Mutating an antibody Fv against a PadR transcription regulator

The target was a PadR N-terminal domain-containing transcription regulator from Actinomycetota: MTSRPSEATEWLDELVIGWVEVHKKSMTTVVLLRIVAEHGPVPAATIGTHYTRRTGWTLNERGLYRTLKRLTGSGLLHLEQVRVARTGLPRHDYRLTDLGERYLERLEGVLDSVG

The starting binder was an antibody Fv with a heavy and a light chain: VH: EVQLVESGGGLVQPGGSLRLSCAASGFTFSDSFMNWVRQAPGKGLEWVGEIYDETKNYTTHYAESVKGRFTISRDDSKNSLYLQMNSLKTEDTAVYYCARLGNYGLRRGSEEYDTSPWGQGTTVTVSS VL: DIVMTQTPLSLSVTPGQPASISCKSSQSLVDNEGDNQLNWVLQKPGQSPQRLIYEASNRDSGVPDRFSGSGSGTDFTLKISRVEAEDVGVYYCMQDYDPYTFGQGTKLEIK

Folding the sequences together gives this model.
């Protein structure tokens, strides 16, 4: 007979991991939009910090920028260049557009209805 | 029509320099991460480096084999990508491709999302 | 660097028969949106490389439906349901997670 407690625990872990991947995929955009709504105008590094603090998930920097760029290209975020003191590089801050705010509202409504 | 055209390849001695150019058309070059990829004769594909867009201040990353010798730059007003190659070695002999490898900045479901343009390549030969 | 390992490195197939190529990464390629950052690239003889599959399973425009990609995390597979003469070339898997790494390539030949 196979080891019953450790095999059951490993199978449960696999099931949970699978569900978490689906949940993560479905929720990433919502979480990022919530962060920008709460903290914007805000740079990408700060968005990444809040994402990890809020979710416990590790963000790949490349993936974060890919997602933020996509949301900006869809008209949900606005990217503004902020001039820093004359010795610094430009900083780029994200904020929600009017469309982005309305989109987030609609998604929150859907999430509430699933209750 | 999406197009990438490389130029500037040639024969150079070890220790020499070359500058490659890549002209882009048919897509929004300024929003794209751009890449150089090379292929030595009879060998597989090797990533050389990347350059980000303006929102990342044109940050570059390089393969360890070329770091410190190669510099990627771009000019968004000319839709052009460049590779400055210094201190060339015989192992740098390859066909060099300009490519948009990823879907960065594109809408999911668009026809552009389902494409990844590569140039025809330009040949660099490093030989004494 | 993320190491990409392909098997087999060479494949000889009778026309009309299926082919399968495996790619394994040294770490998970699942990004923050849950998508697998794994691409398949074909280089036909004398041609520039062309992407076939992105995000593990999505075909690029114009790629025949006999090509399919599958897998998740670290293990990925490219399948050709019926190999045709025009499918000869070298197939590479490529990760787009951080930043880019190619597998060694799999040469497909018709026997």
């Amino acid at each position: 007979m196979t080891s019953r407690p450790s095999e059951a625990t490993e199978w449960l872990d696999e099931l949970v991991i699978g569900w978490v991947e689906v949940h993560k995929k479905s929720m990433t955009t919502v979480v990022l939009l919530r962060i920008v709504a709460e903290h914007g105008p805000v740079p990408a590094a700060t968005i990444g910090t809040h994402y990890t603090r809020r979710t416990g998930w590790t963000l790949n920097e490349r993936g974060l920028y890919r997602t933020l760029k996509r949301l900006t290209g869809s008209g949900l975020l606005h990217l503004e260049q902020v001039r820093v003191a004359r010795t610094g590089l430009p900083r780029h801050d994200y904020r929600l557009t009017d469309l982005g705010e309305r989109y987030l509202e609609r998604l929150e409504g859907v999430l509430d209805s699933v209750g | 029509e999406v197009q990438l055209v490389e130029s500037g390849g040639g024969l150079v001695q070890p220790g020499g320099s070359l500058r490659l150019s890549c002209a882009a058309s048919g897509f929004t070059f300024s929003d794209s991460f751009m890449n150089w990829v090379r292929q030595a004769p009879g060998k597989g594909l090797e990533w050389v480096g990347e350059i980000y867009d303006e929102t990342k201040n044109y940050t570059t990353h390089y393969a360890e084999s070329v770091k410190g010798r190669f510099t990627i730059s771009r000019d968004d007003s000319k839709n052009s990508l460049y590779l400055q190659m210094n201190s060339l070695k015989t192992e740098d002999t390859a066909v060099y491709y300009c490519a948009r490898l990823g879907n960065y900045g594109l809408r999911r479901g668009s026809e552009e999302y389902d494409t990844s343009p590569w140039g025809q390549g330009t040949t660099v030969t490093v030989s004494s | 660097d993320i190491v990409m390992t392909q098997t087999p490195l060479s494949l000889s197939v009778t026309p009309g028969q299926p082919a399968s190529i495996s790619c394994k990464s040294s770490q998970s390629l699942v990004d923050n949106e849950g998508d697998n950052q794994l691409n398949w690239v074909l280089q036909k003889p004398g041609q520039s490389p062309q992407r076939l599959i992105y995000e593990a399973s999505n075909r690029d425009s114009g790629v025949p439906d006999r090509f399919s990609g599958s897998g998740s995390g670290t293990d990925f597979t490219l399948k050709i349901s019926r190999v045709e003469a025009e499918d000869v070339g070298v197939y590479y898997c490529m990760q787009d997670y951080d930043p880019y790494t190619f597998g060694q390539g799999t040469k497909l030949e018709i026997k």

The site centered on a helical stretch of the target rich in positive charge, including R62, R66, K69 and R70, with N60, Y65, Q81 and H92 nearby. Binder residues are marked heavy or light, and numbering runs sequentially along each chain rather than by an antibody scheme. All structures and binding effects here, however plausible, were computed rather than measured. Each candidate was made from the working design, the best so far, and compared with it.

1. Heavy E54→I replaced a CDR-H2 glutamate that hydrogen-bonded to target Q81 and H92. Once it was made, the predicted interaction was undermined. The candidate could not be placed reliably on the target, but isoleucine's side chain cannot form those bonds, which probably explains the loss.

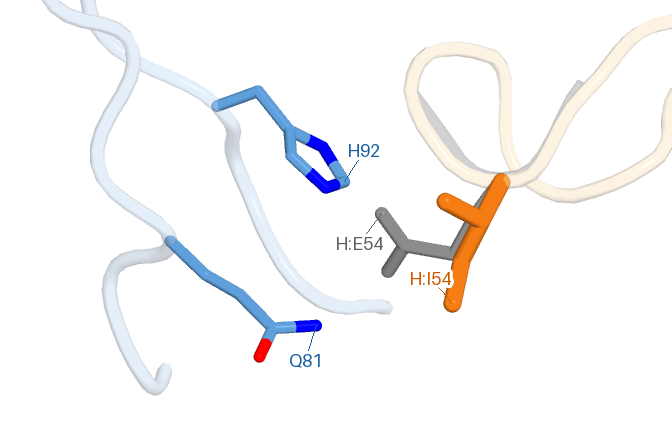
Heavy E54→I laid onto the earlier pose by target Q81 and H92, with the old side chain gray, the new one orange and target residues blue. Only one of the repeated predictions is pictured each time, with dashes for its possible hydrogen bonds; the text follows the consensus of the predictions, so the two can differ.

2. Heavy R108→K changed a CDR-H3 arginine lying near the like charge of target R70. Introducing it left predicted affinity about the same, and it was set aside. The lysine, still positive, found no lasting contact, although light N32 gained a hydrogen bond to target T67.

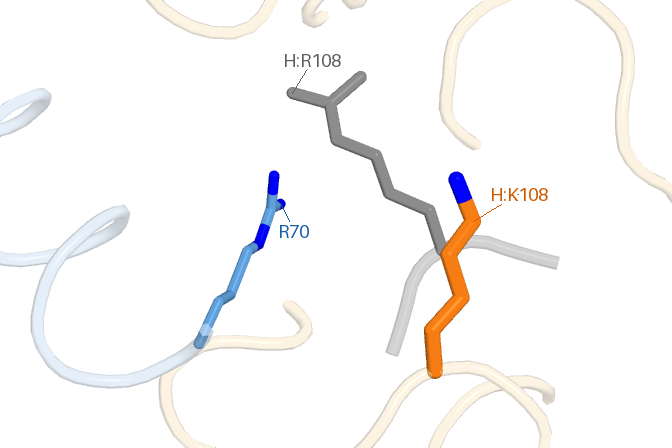
Heavy R108→K beside target R70.

3. Light Y97→N removed a CDR-L3 ring that rested against target N60. The modeled complex suggested no real change in binding, so tyrosine stayed. Asparagine made a backbone hydrogen bond to the same residue, perhaps making up for the lost packing.

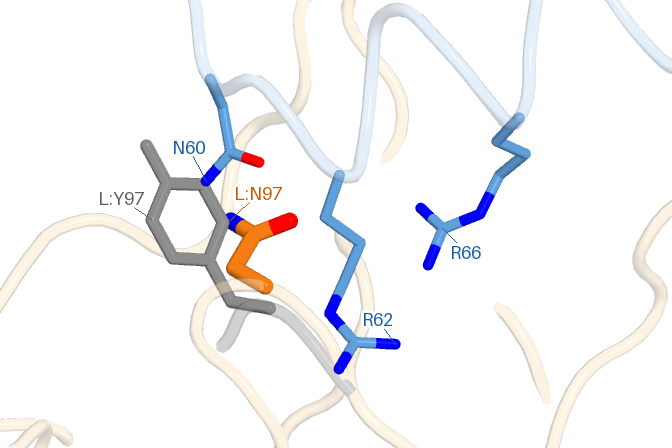
Light Y97→N with target N60, R62 and R66.

4. Light Y100→P replaced a CDR-L3 tyrosine that lay against target R62 and hydrogen-bonded to it. The predicted verdict was improved binding, and this became the working design. Proline only grazed that arginine, so the contacts do not explain the gain. Its restricted backbone may have favored a useful loop shape.

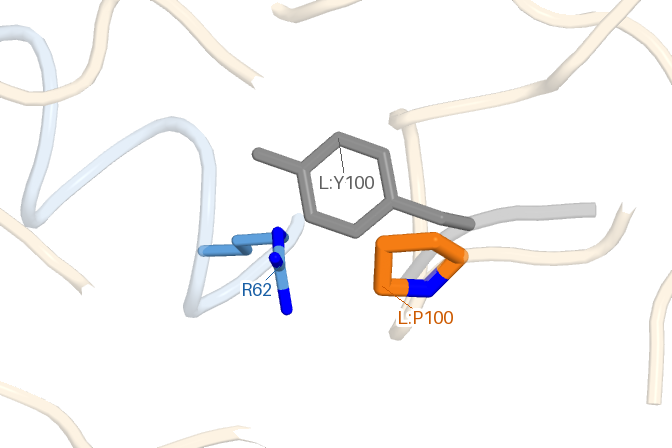
Light Y100→P beside target R62.

5. Heavy R107→L changed a CDR-H3 arginine that just brushed target G73 and S74. The computed outcome was flat, and the working design stood. Leucine settled against target G73 and light Y97 gained a backbone hydrogen bond to target N60, apparently too little to matter.

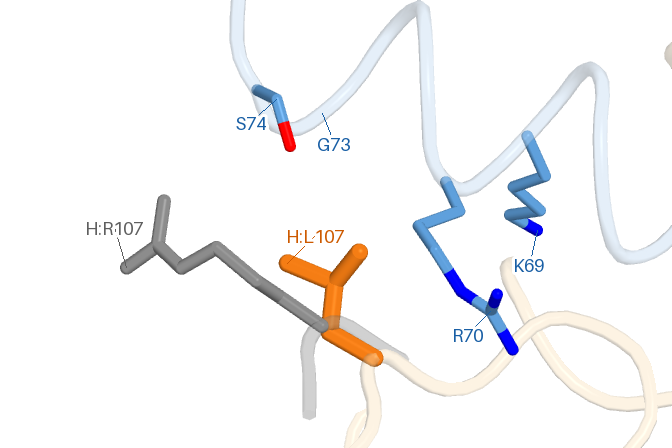
Heavy R107→L with target K69, R70, G73 and S74.

6. Heavy N103→D/light Q37→P altered an asparagine with no stable target contact and a glutamine that leaned on target R66. With both made, the predicted interaction was preserved, and neither was adopted. The aspartate found no partner, while proline took over the glutamine's packing, which may be why little changed.

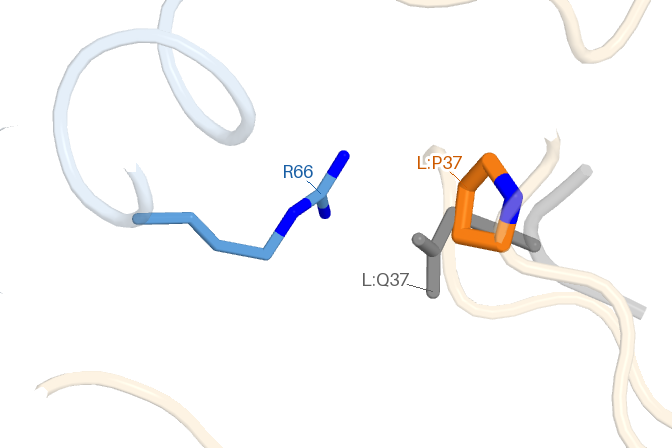
Light Q37→P beside target R66.

7. Light P99→V exchanged a CDR-L3 proline at the edge of contact with target R62. Introducing valine kept the expected affinity, and proline stayed. Valine scarcely reached that arginine either, suggesting that this side chain contributed little.

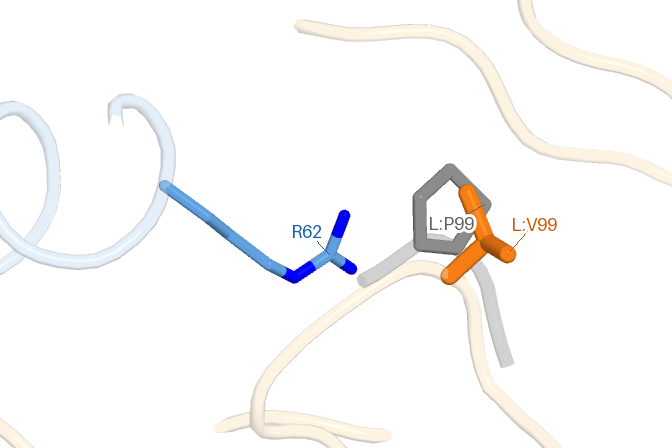
Light P99→V near target R62.

8. Light D98→E lengthened a CDR-L3 acid that skimmed target N60 and R62. The model suggested essentially unchanged binding, and the mutation was dropped. Glutamate still only brushed target R62, so the added reach seemed to buy little. A new salt bridge from light D35 to target K25 brought no net benefit.

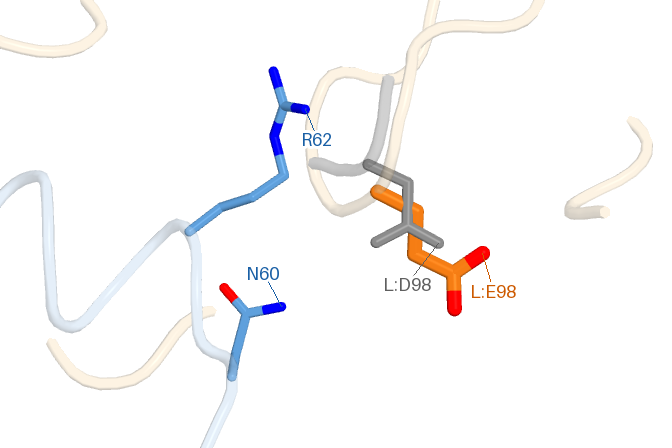
Light D98→E with target N60 and R62.

9. Heavy F33→L/heavy R108→P replaced a CDR-H1 ring lying against target Y65 and the arginine near target R70. Binding was predicted to improve, and both mutations entered the working design. Leucine only grazed target R62, proline rested on target R70, and heavy D31 gained contact with target K69. Relief of charge repulsion is a plausible reason, but neither mutation was tested alone.

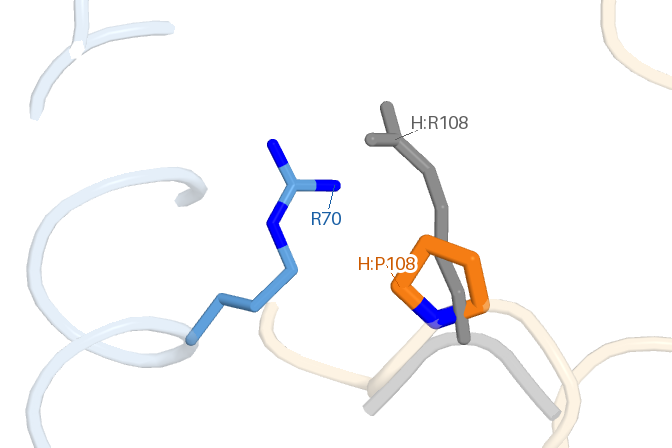
Heavy R108→P beside target R70.

10. Heavy R107→H changed the arginine that now lay against target S74. The computed result was level with the working design, which stood. Histidine made only glancing contact with target R70 and S74, so the arginine's packing had probably been worth little.

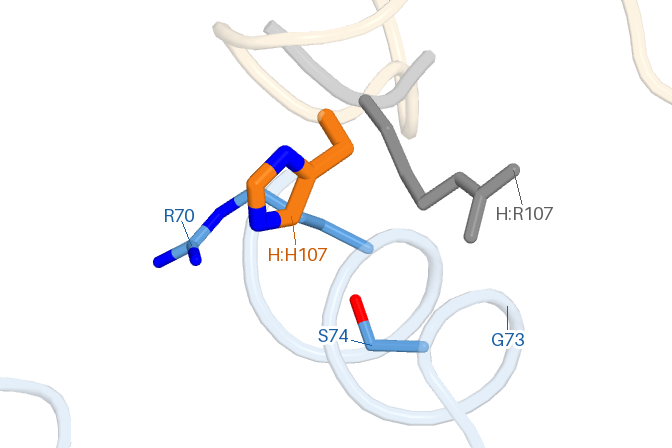
Heavy R107→H with target R70, G73 and S74.

11. Heavy K56→D reversed the charge of a CDR-H2 lysine that formed a salt bridge with target E61 and lay against both it and target Y65. Once it was made, the modeled interaction weakened. Aspartate kept the tyrosine contact and paired with target K69, but heavy D31 lost its own bridge to that lysine, and heavy E54 lost its hydrogen bond to target Q81. The new acid seemed to compete for a partner already taken.

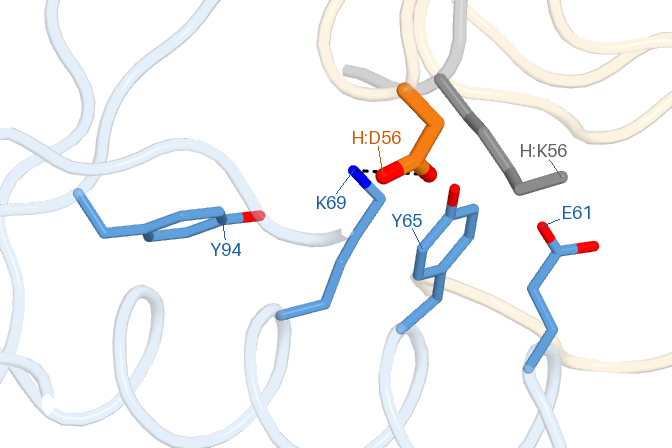
Heavy K56→D with target E61, Y65, K69 and Y94.

12. Heavy N57→F replaced a CDR-H2 asparagine that touched target P90 and hydrogen-bonded to its backbone. Introducing the ring maintained predicted affinity, and it was not carried forward. Phenylalanine spread across target P90, R91 and H92, while heavy E54 lost packing and a backbone hydrogen bond with that histidine. Gains and losses may have canceled.

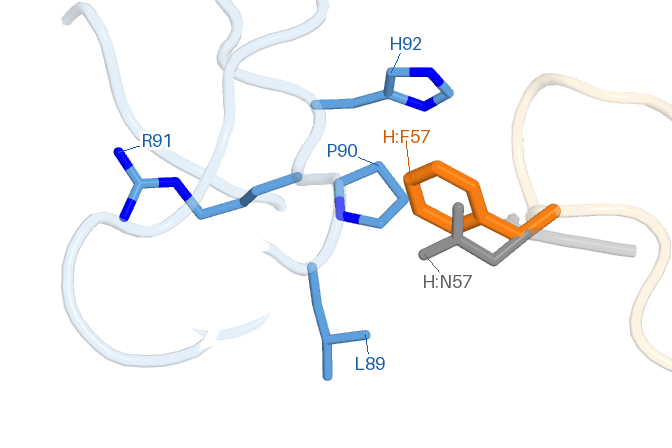
Heavy N57→F with target L89, P90, R91 and H92.

13. Heavy P108→D put an acid in place of the proline resting on target R70. The modeled complex suggested similar binding, so proline remained. Aspartate held no consistent contact, hinting that the absence of positive charge here mattered more than proline's packing.

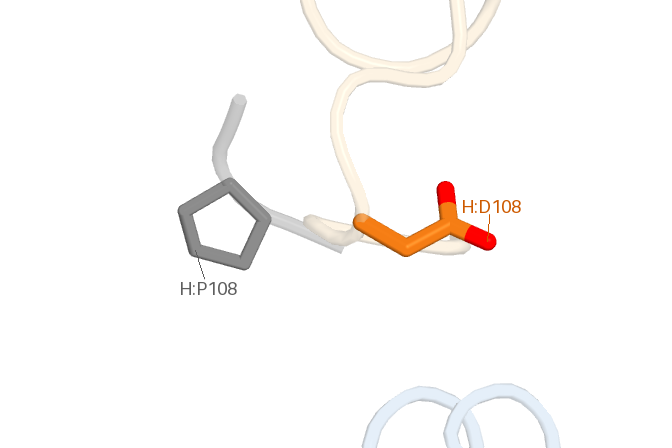
Heavy P108→D, with the old binder laid onto the new pose and no target residue near enough to draw.

14. Light Y97→T replaced the tyrosine that now both rested on target N60 and made a backbone hydrogen bond to it. The predicted verdict was worse binding. Threonine hardly reached target N60 or R62. Since asparagine had earlier engaged target N60 without penalty, holding that residue probably mattered more than having a ring.

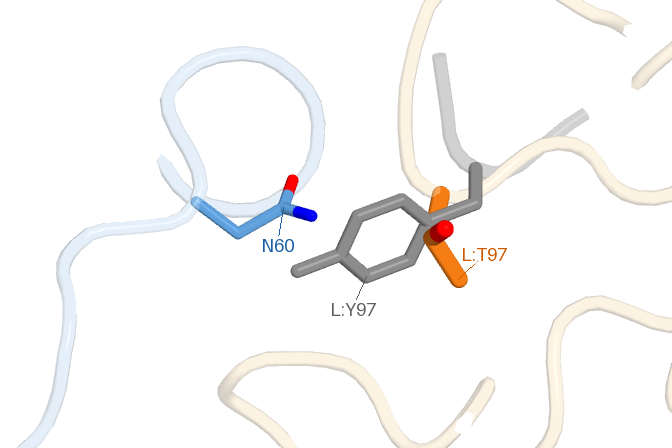
Light Y97→T beside target N60.

15. Heavy R107→L again replaced the arginine, which in this working design lay against target S74. The computed outcome was positive for binding, and the mutation was kept. Leucine nestled against target R70 and G73, where an arginine's hydrocarbon stem and a glycine's exposed backbone can suit a nonpolar side chain. The same mutation had been neutral in candidate 5, so the pair adopted in candidate 9 may have repositioned the loop.

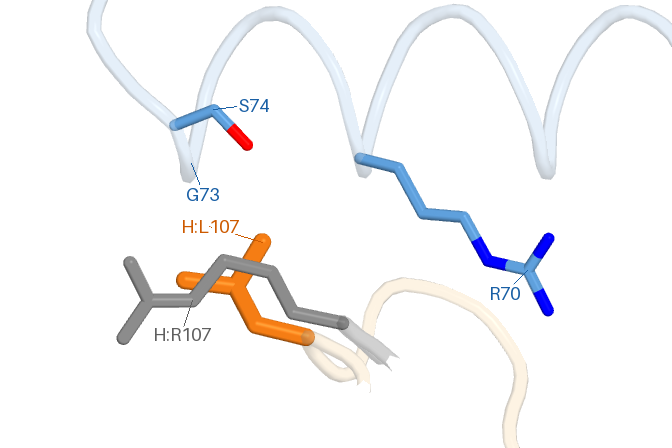
Heavy R107→L with target R70, G73 and S74.

16. Heavy Y104→F/heavy Y113→K changed two CDR-H3 tyrosines, the first lying across target Y65, R66 and K69, the second hydrogen-bonded to target R70. With both made, the predicted interaction was preserved, and neither was adopted. Phenylalanine covered target R62, Y65 and R66, lysine had no stable partner, and heavy L107 slipped off target R70. New contacts from heavy Y52 and heavy D53 to target Y65 may have compensated.

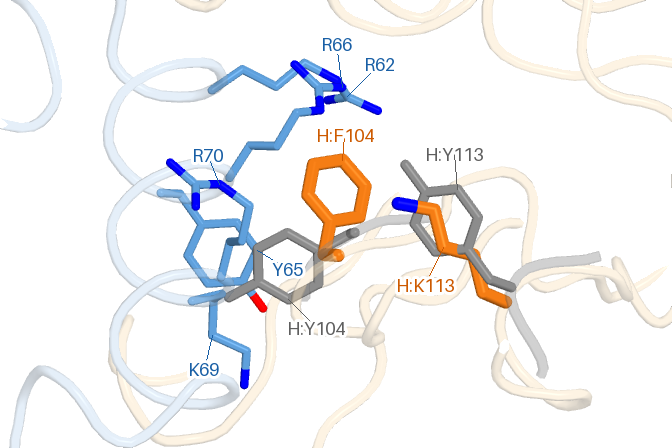
Heavy Y104→F/heavy Y113→K with target R62, Y65, R66, K69 and R70.

The best design overall was candidate 15, carrying heavy F33→L/heavy R107→L/heavy R108→P/light Y100→P, and it was predicted to bind far better than the start: VH: EVQLVESGGGLVQPGGSLRLSCAASGFTFSDSLMNWVRQAPGKGLEWVGEIYDETKNYTTHYAESVKGRFTISRDDSKNSLYLQMNSLKTEDTAVYYCARLGNYGLLPGSEEYDTSPWGQGTTVTVSS VL: DIVMTQTPLSLSVTPGQPASISCKSSQSLVDNEGDNQLNWVLQKPGQSPQRLIYEASNRDSGVPDRFSGSGSGTDFTLKISRVEAEDVGVYYCMQDYDPPTFGQGTKLEIK

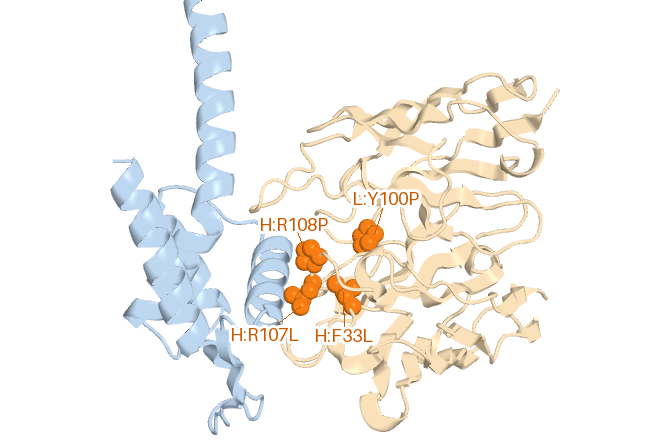
The final complex, with the target pale blue, the binder pale orange and side chains that differ from the start as orange spheres.

The predictions favored a binder that met this target's positive charges with well-placed acids. In the final model, heavy E50 and light D96 paired with target R62, light D31 and light D96 with target R66, and heavy D31 and heavy D53 with target K69. Light E33, light D35 and light E55 all paired with target R70. None of these acids was mutated, so their individual worth is untested.

Among the positions varied, the models preferred a hydrogen-bonding glutamate at heavy 54, lysine at heavy 56, and a residue at light 97 that held target N60, either tyrosine or asparagine. Both aromatic rings tried at heavy 104 covered target Y65 and R66. Proline was favored at light 100, and so was leucine at heavy 107 once heavy L33 and heavy P108 were present.

The predictions argued against isoleucine at heavy 54, threonine at light 97 and, less certainly, positive charge at heavy 108 beside target R70. They also argued against aspartate at heavy 56: even on this positive surface, an extra acid was a poor trade when it cost existing salt bridges.